User: A lone tyrosine sits on a helix beside an exposed strand at this site on large ribosomal subunit protein eL31, from a Candidatus Bathyarchaeota archaeon. I have a 92-residue minibinder to discuss.

Target: MSSSEEKIIKESLVILPLRKAFRWSRANRVPSAIRNIKKYVKRHFKVGNHQIIISQKLNEMLWYRGKKKILRKIKVLIQQTDKQIIKVLPVK

Starting binder: QEESMEAIFKKFKKRLIKKMEKNGSKSVKKQLKILEEIREIDLKNANEIGAKFLQKIMGEDEDEVVEVDFSEESLGGVEKLKNLMIELVANQ

Computed backbone of the complex, before any changes:
Amino acid sequence: MSSSEEKIIKESLVILPLRKAFRWSRANRVPSAIRNIKKYVKRHFKVGNHQIIISQKLNEMLWYRGKKKILRKIKVLIQQTDKQIIKVLPVK
Amino acid sequence: QEESMEAIFKKFKKRLIKKMEKNGSKSVKKQLKILEEIREIDLKNANEIGAKFLQKIMGEDEDEVVEVDFSEESLGGVEKLKNLMIELVANQ
């Protein structure tokens, strides 16, 4: 019995500037950063929100950094799978 | 007129040396080592791709999205270059 695994068909490194980062309060920094990442992915890959997975590692890194400073730029790896899913991972 | 590969590598190295003089750190030392590893890849196409990558991440426009495609056509099939590029960005 063969197993079924996701296959990554495209991968790219993206450095995404967050133009409105200085406007966000500390409590809103990470939620707003994630919204901006999703907005970029939706437009560039022409996908819906249900197809975008923000990895747990990226979420944790954003919260860790967002406590300390304004998130001016986010560095991510964007992986497209053969199941029309876009994964967003941190560049750590 | 476009910069030569050697000019791009020199410019990036100069920036890192200035950071080292100001605030020597393990991450800057790592970036210098990674920079030399990229330069030393013994495939002509890989060096050109590496130089263009460095030029993109040195970009003067802070509001510009930087995107680097890791497809085989873009990297000339050099997985080592991809890993070094990711590691370089991770240490910035």

How do they meet?

Advisor: Every structure and binding verdict here comes from computation, not experiment. Binder Val66, Val68 and Phe70 pair backbones with target Ile15, Leu13 and Glu11, while the binder's fourth helix rests alongside.

User: K10E changes a first-helix lysine with no lasting target contact. Would the mutant be expected to bind better or worse?

Advisor: Neither; about the same. The glutamate also stays clear of the target and is not kept.

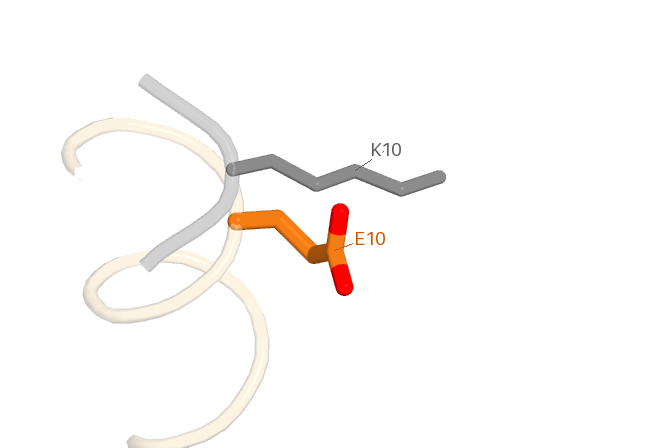
K10E, old side chain gray and new orange, with no target residue (otherwise blue) near enough to draw. Dashes in these pictures mark polar contacts in a single prediction; only those that persist from model to model count as bonds in the text.

User: Binder Asp69 grazes target residues Lys10 to Ser12, Phe70 lies against target Glu11 and Leu13, and Ala90 meets target Lys92. Say whether D69N, F70H and A90K together raise predicted binding.

Advisor: They don't; they lower it sharply, leaving no reliable binding mode. Histidine may cover the leucine poorly, but no substitution is isolated.

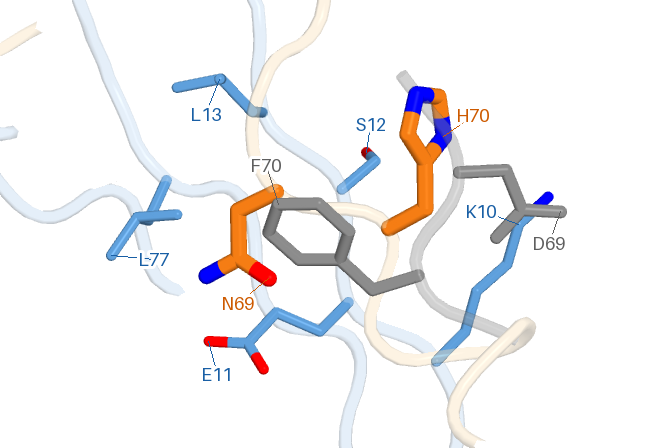
F70H and D69N overlaid on the earlier pose, near target Glu11, Ser12 and Leu13.

User: The binder's terminal Gln92 brushes target Lys75. Is Q92V predicted to strengthen or weaken binding?

Advisor: To weaken it greatly. Valine still brushes that lysine, and binder Phe53 and Ile57 gain packing, so the contacts don't explain the drop.

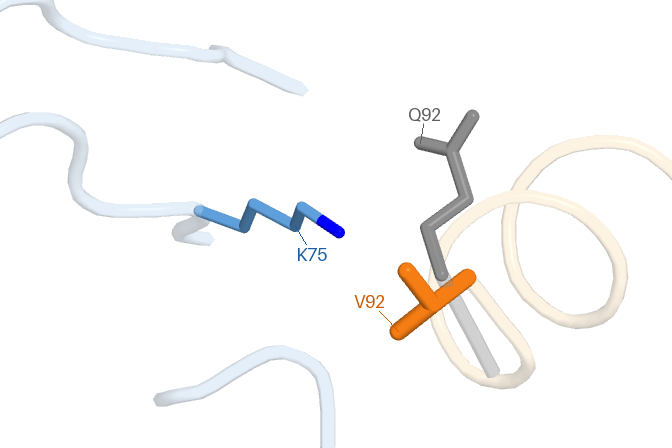
Q92V beside target Lys75.

User: Fourth-helix Val89 nestles among target Leu13, Lys75 and Val91. Would V89E bind better or worse?

Advisor: Far worse, by prediction, with no dependable placement. Burying a charge among these hydrocarbon surfaces is probably costly.

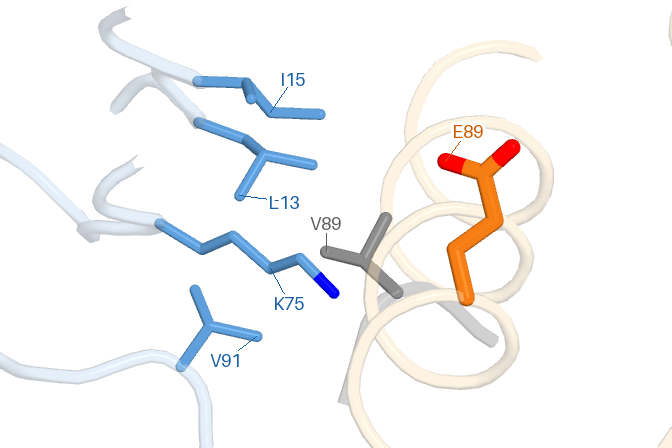
V89E overlaid on the earlier pose, among target Leu13, Ile15, Lys75 and Val91.

User: Third-helix Ile57 skims target Ile15, while loop residues Asp63 and Phe70 touch target Arg19 and Leu13, respectively. Do I57N, D63N and F70Y raise binding?

Advisor: They don't; predicted binding falls steeply and the docking becomes uncertain. Their individual effects can't be separated.

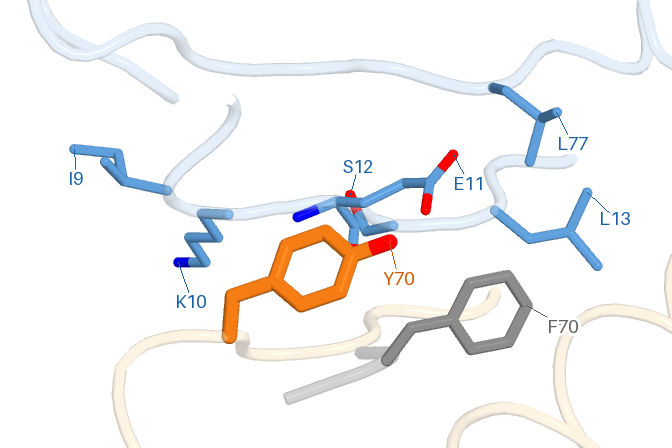
F70Y overlaid on the earlier pose, near target Glu11, Leu13 and Leu77.

User: Strand residue Val68 shares a backbone hydrogen bond with target Leu13. Is V68T predicted to strengthen or weaken binding?

Advisor: Neither; it stays about the same. Threonine retains the bond, and a salt bridge appears between binder Asp63 and target Arg19. Its valine-like branching probably suits the strand, but it is not adopted.

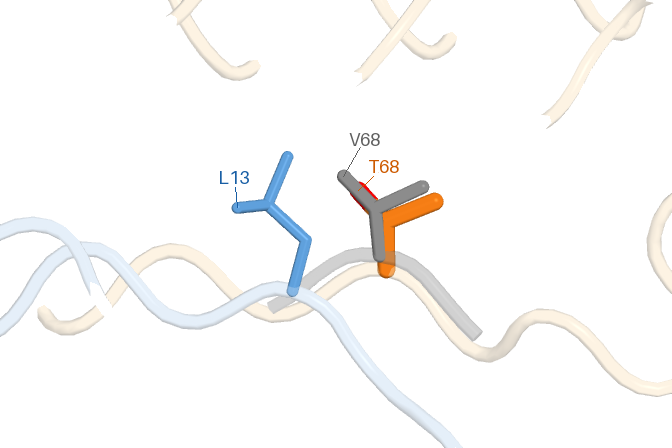
V68T beside target Leu13.

User: Would D63V, replacing the loop aspartate against target Arg19, bind better or worse?

Advisor: Far worse in the model. Valine only grazes target Pro17 and Arg19, and binder Val65 loses its packing against that proline. Aspartate may help position this loop.

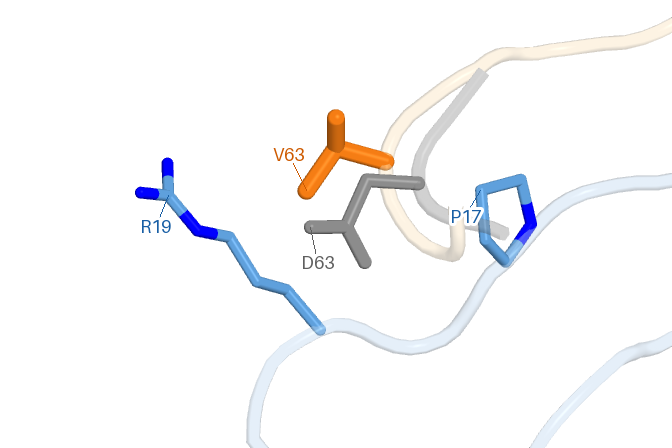
D63V near target Pro17 and Arg19.

User: Binder Val66 and Val68 pair with target Ile15 and Leu13, and Ala90 touches target Lys92. Say whether V66D, V68Y and A90W raise binding.

Advisor: They don't; predicted binding drops heavily, with no trustworthy complex. Aspartate generally suits strands poorly, though either aromatic could also crowd the interface.

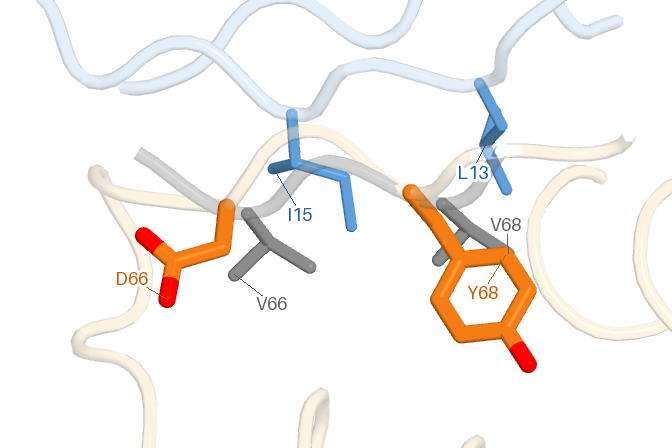
V66D and V68Y overlaid on the earlier pose, by target Leu13 and Ile15.

User: Is V89K, at the valine among target Leu13, Lys75 and Val91, predicted to strengthen or weaken binding?

Advisor: To weaken it severely, leaving no settled pose. Both charges fare badly, suggesting this spot needs a nonpolar group.

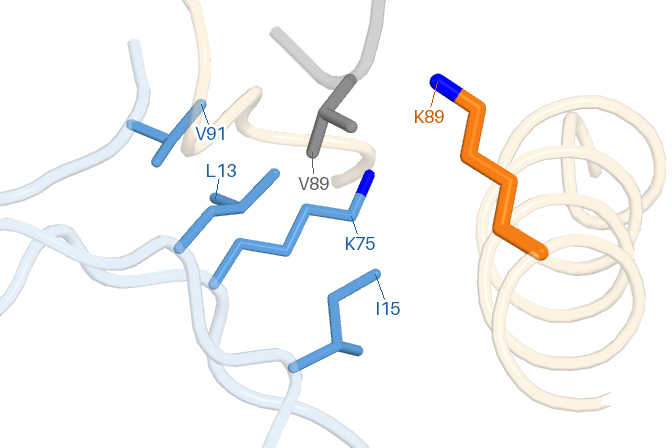
V89K overlaid on the earlier pose, among target Leu13, Ile15, Lys75 and Val91.

User: First-helix Phe12 has no persistent target contact. Would F12N bind better or worse than the best design so far, still the original?

Advisor: Better, as predicted binding goes, so F12N carries forward. Asparagine makes no steady contact either. Binder Phe53 gains packing against target Leu13 as binder Val89 loses it, and binder Phe70 reaches target Ser12. The effect seems indirect, perhaps a shift of the helices.

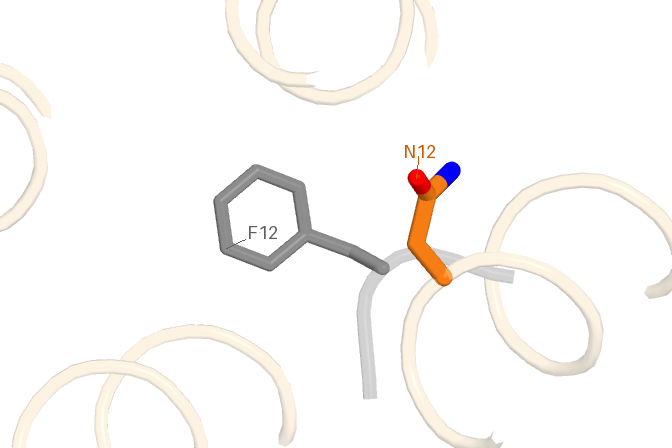
F12N, with no target residue close enough to draw.

User: Binder Val89 now touches target Ile15, Lys75 and Val91. Does V89A raise binding?

Advisor: It doesn't; modelled binding is much lower and the placement unreliable. Being nonpolar is apparently insufficient without the bulk to fill the space.

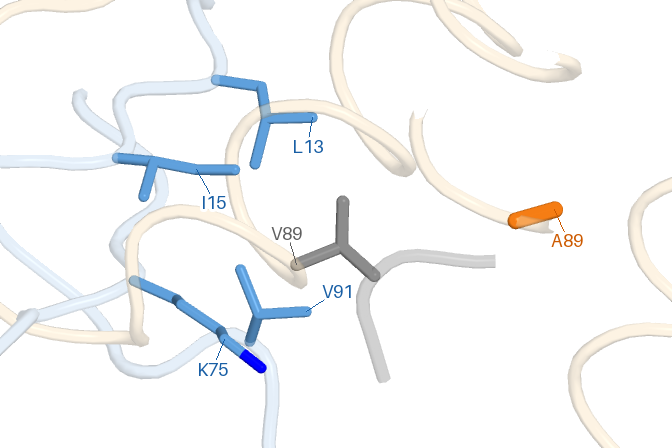
V89A overlaid on the earlier pose, among target Leu13, Ile15, Lys75 and Val91.

User: Binder Asp63 now has a backbone hydrogen bond with target Arg19. Is D63E predicted to strengthen or weaken binding?

Advisor: To weaken it greatly, with no convincing arrangement. The charge is unchanged, so aspartate's particular length and shape probably matter.

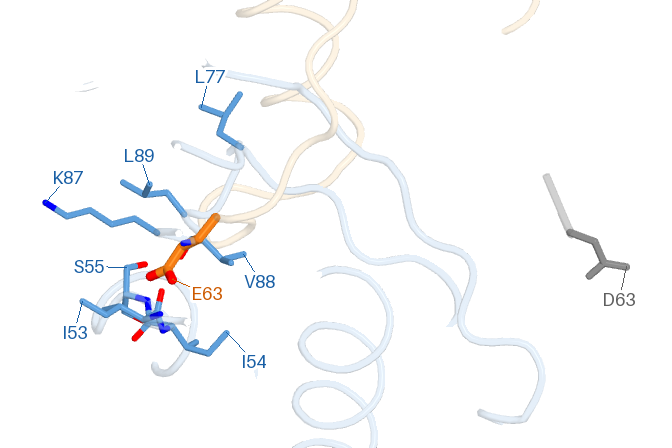
D63E overlaid on the earlier pose, with target residues including Ile53, Ser55 and Leu77.

User: Strand residue Glu67 touches target Val14 and hydrogen-bonds to target Tyr40 and His44. Would E67Q bind better or worse?

Advisor: It is predicted to bind better, and is kept. Glutamine holds on to target Val14 and Tyr40 while trading His44 for Phe45. Binder Asp69 gains a hydrogen bond to target Ser12, and binder Val89 regains target Leu13. A neutral amide may suit this partly hydrophobic patch better than a charge.

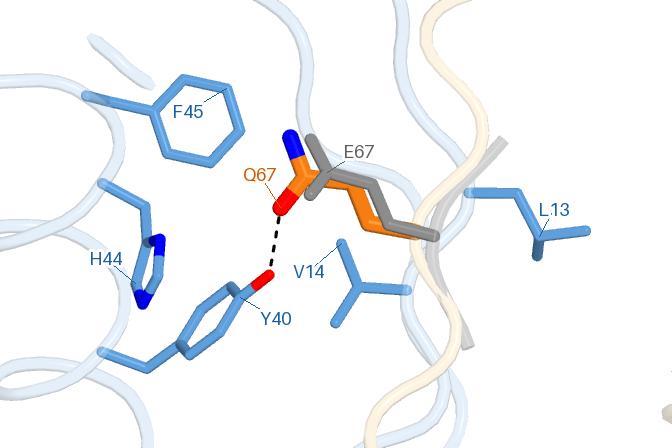
E67Q near target Val14, Tyr40, His44 and Phe45.

User: Second-helix Asp42 and loop Ala46 lack steady target contacts, while binder Asp69 meets target Lys10 and Ser12. Say whether D42I, A46Q and D69N raise predicted binding.

Advisor: They do, and all three join the best design so far. Asn69 keeps the bond to target Ser12 but leaves Lys10. Binder Val65 and Val68 gain packing against target Leu16 and Leu13, which may outweigh lost packing at binder Phe53, Asp63 and Phe70, and binder Glu79 nearing the like-charged target Glu11. No single substitution can take the credit.

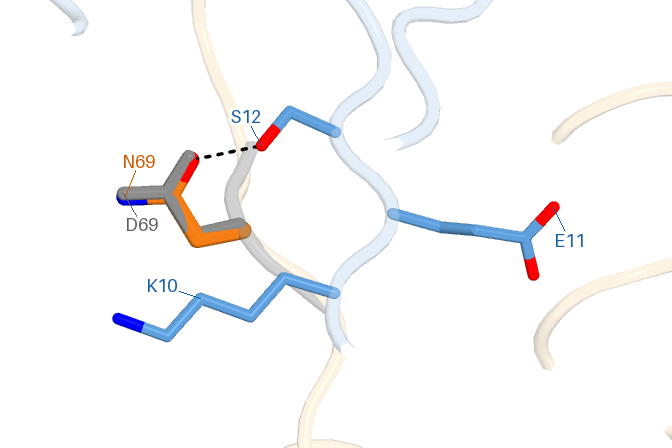
D69N beside target Lys10, Glu11 and Ser12.

User: Binder Ile57 skims target Leu13 and Ile15, Val66 pairs with target Ile15, and Gln67 bonds to target Tyr40. Are I57V, V66F and Q67I predicted to strengthen or weaken binding?

Advisor: To weaken it greatly. Val57 loses touch, Phe66 preserves the pairing, and Ile67 meets target Ser12, Val14 and His44 without bonding to Tyr40. Binder Val68 and Lys82 also lose packing. The missing hydrogen bond is one plausible cause among several.

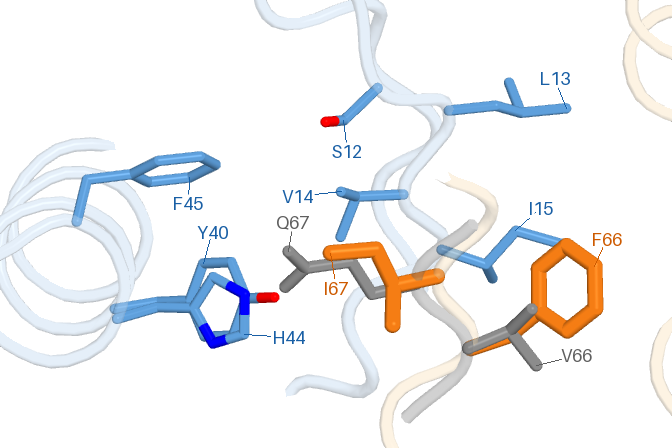
Q67I and V66F near target Val14, Ile15, Tyr40 and His44.

User: Fourth-helix Ile86 leans on target Leu77 and Val91. Would I86P bind better or worse?

Advisor: Far worse, the prediction says, with no secure fit. Proline likely distorts the helix as well as shrinking its hydrophobic face.

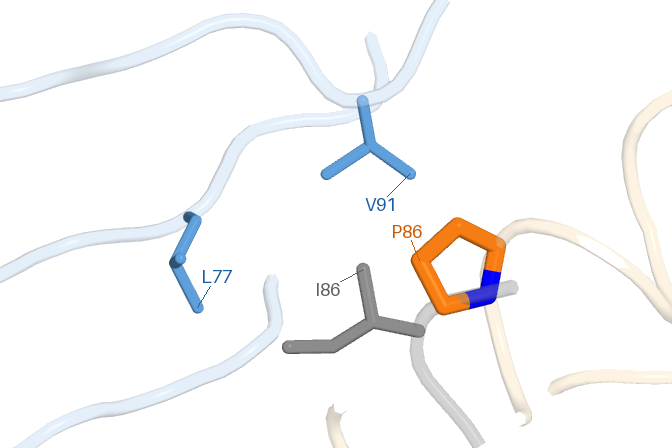
I86P overlaid on the earlier pose, beside target Leu77 and Val91.

User: Loop residue Val65 sits against target Leu16, Pro17 and Tyr40. Does V65W raise binding?

Advisor: It doesn't; it lowers predicted binding. Tryptophan retains target Pro17 and Tyr40 but loses Leu16, perhaps being too large to tuck in.

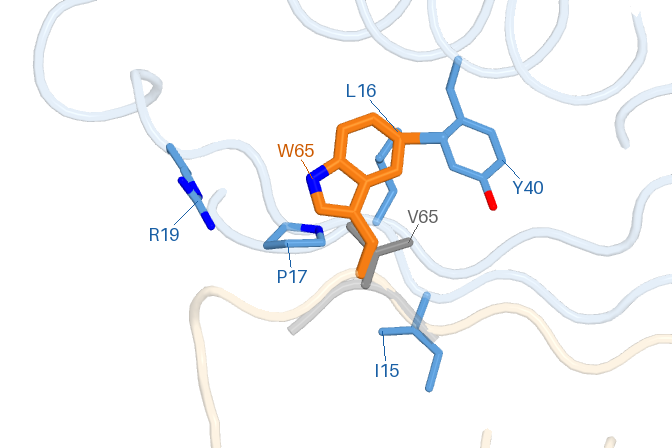
V65W near target Leu16, Pro17 and Tyr40.

User: Which design is best overall?

Advisor: The mutant carrying F12N, D42I, A46Q, E67Q and D69N. It is predicted to bind far better than the start, with a confidently modelled interface.

Final binder: QEESMEAIFKKNKKRLIKKMEKNGSKSVKKQLKILEEIREIILKNQNEIGAKFLQKIMGEDEDEVVQVNFSEESLGGVEKLKNLMIELVANQ

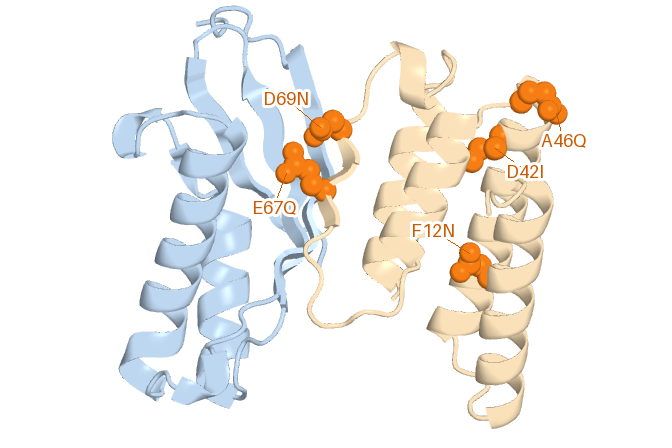
The final complex, target pale blue and binder pale orange, with substituted side chains as orange spheres.

User: What does this target want from a binder?

Advisor: The predictions favor backbone pairing through binder Val66, Val68 and Phe70, with threonine tolerated at 68. Along that stretch they favor compact Val65 against target Leu16 and Pro17, a neutral hydrogen-bonding Gln67 for target Tyr40, and a polar residue at 69 for target Ser12.

On the fourth helix, hydrophobic Ile86 and Val89 cover target Leu13, Ile15, Leu77 and Val91. Binder Glu62 and Lys82 add salt bridges to target Lys73 and Glu11. Binder Asp63 is best retained, although its target contact fades, and Asn12 seems to help from outside the interface. The predictions disfavor charge or a smaller side chain at 89, proline at 86, tryptophan at 65, valine or glutamate at 63, and valine at 92.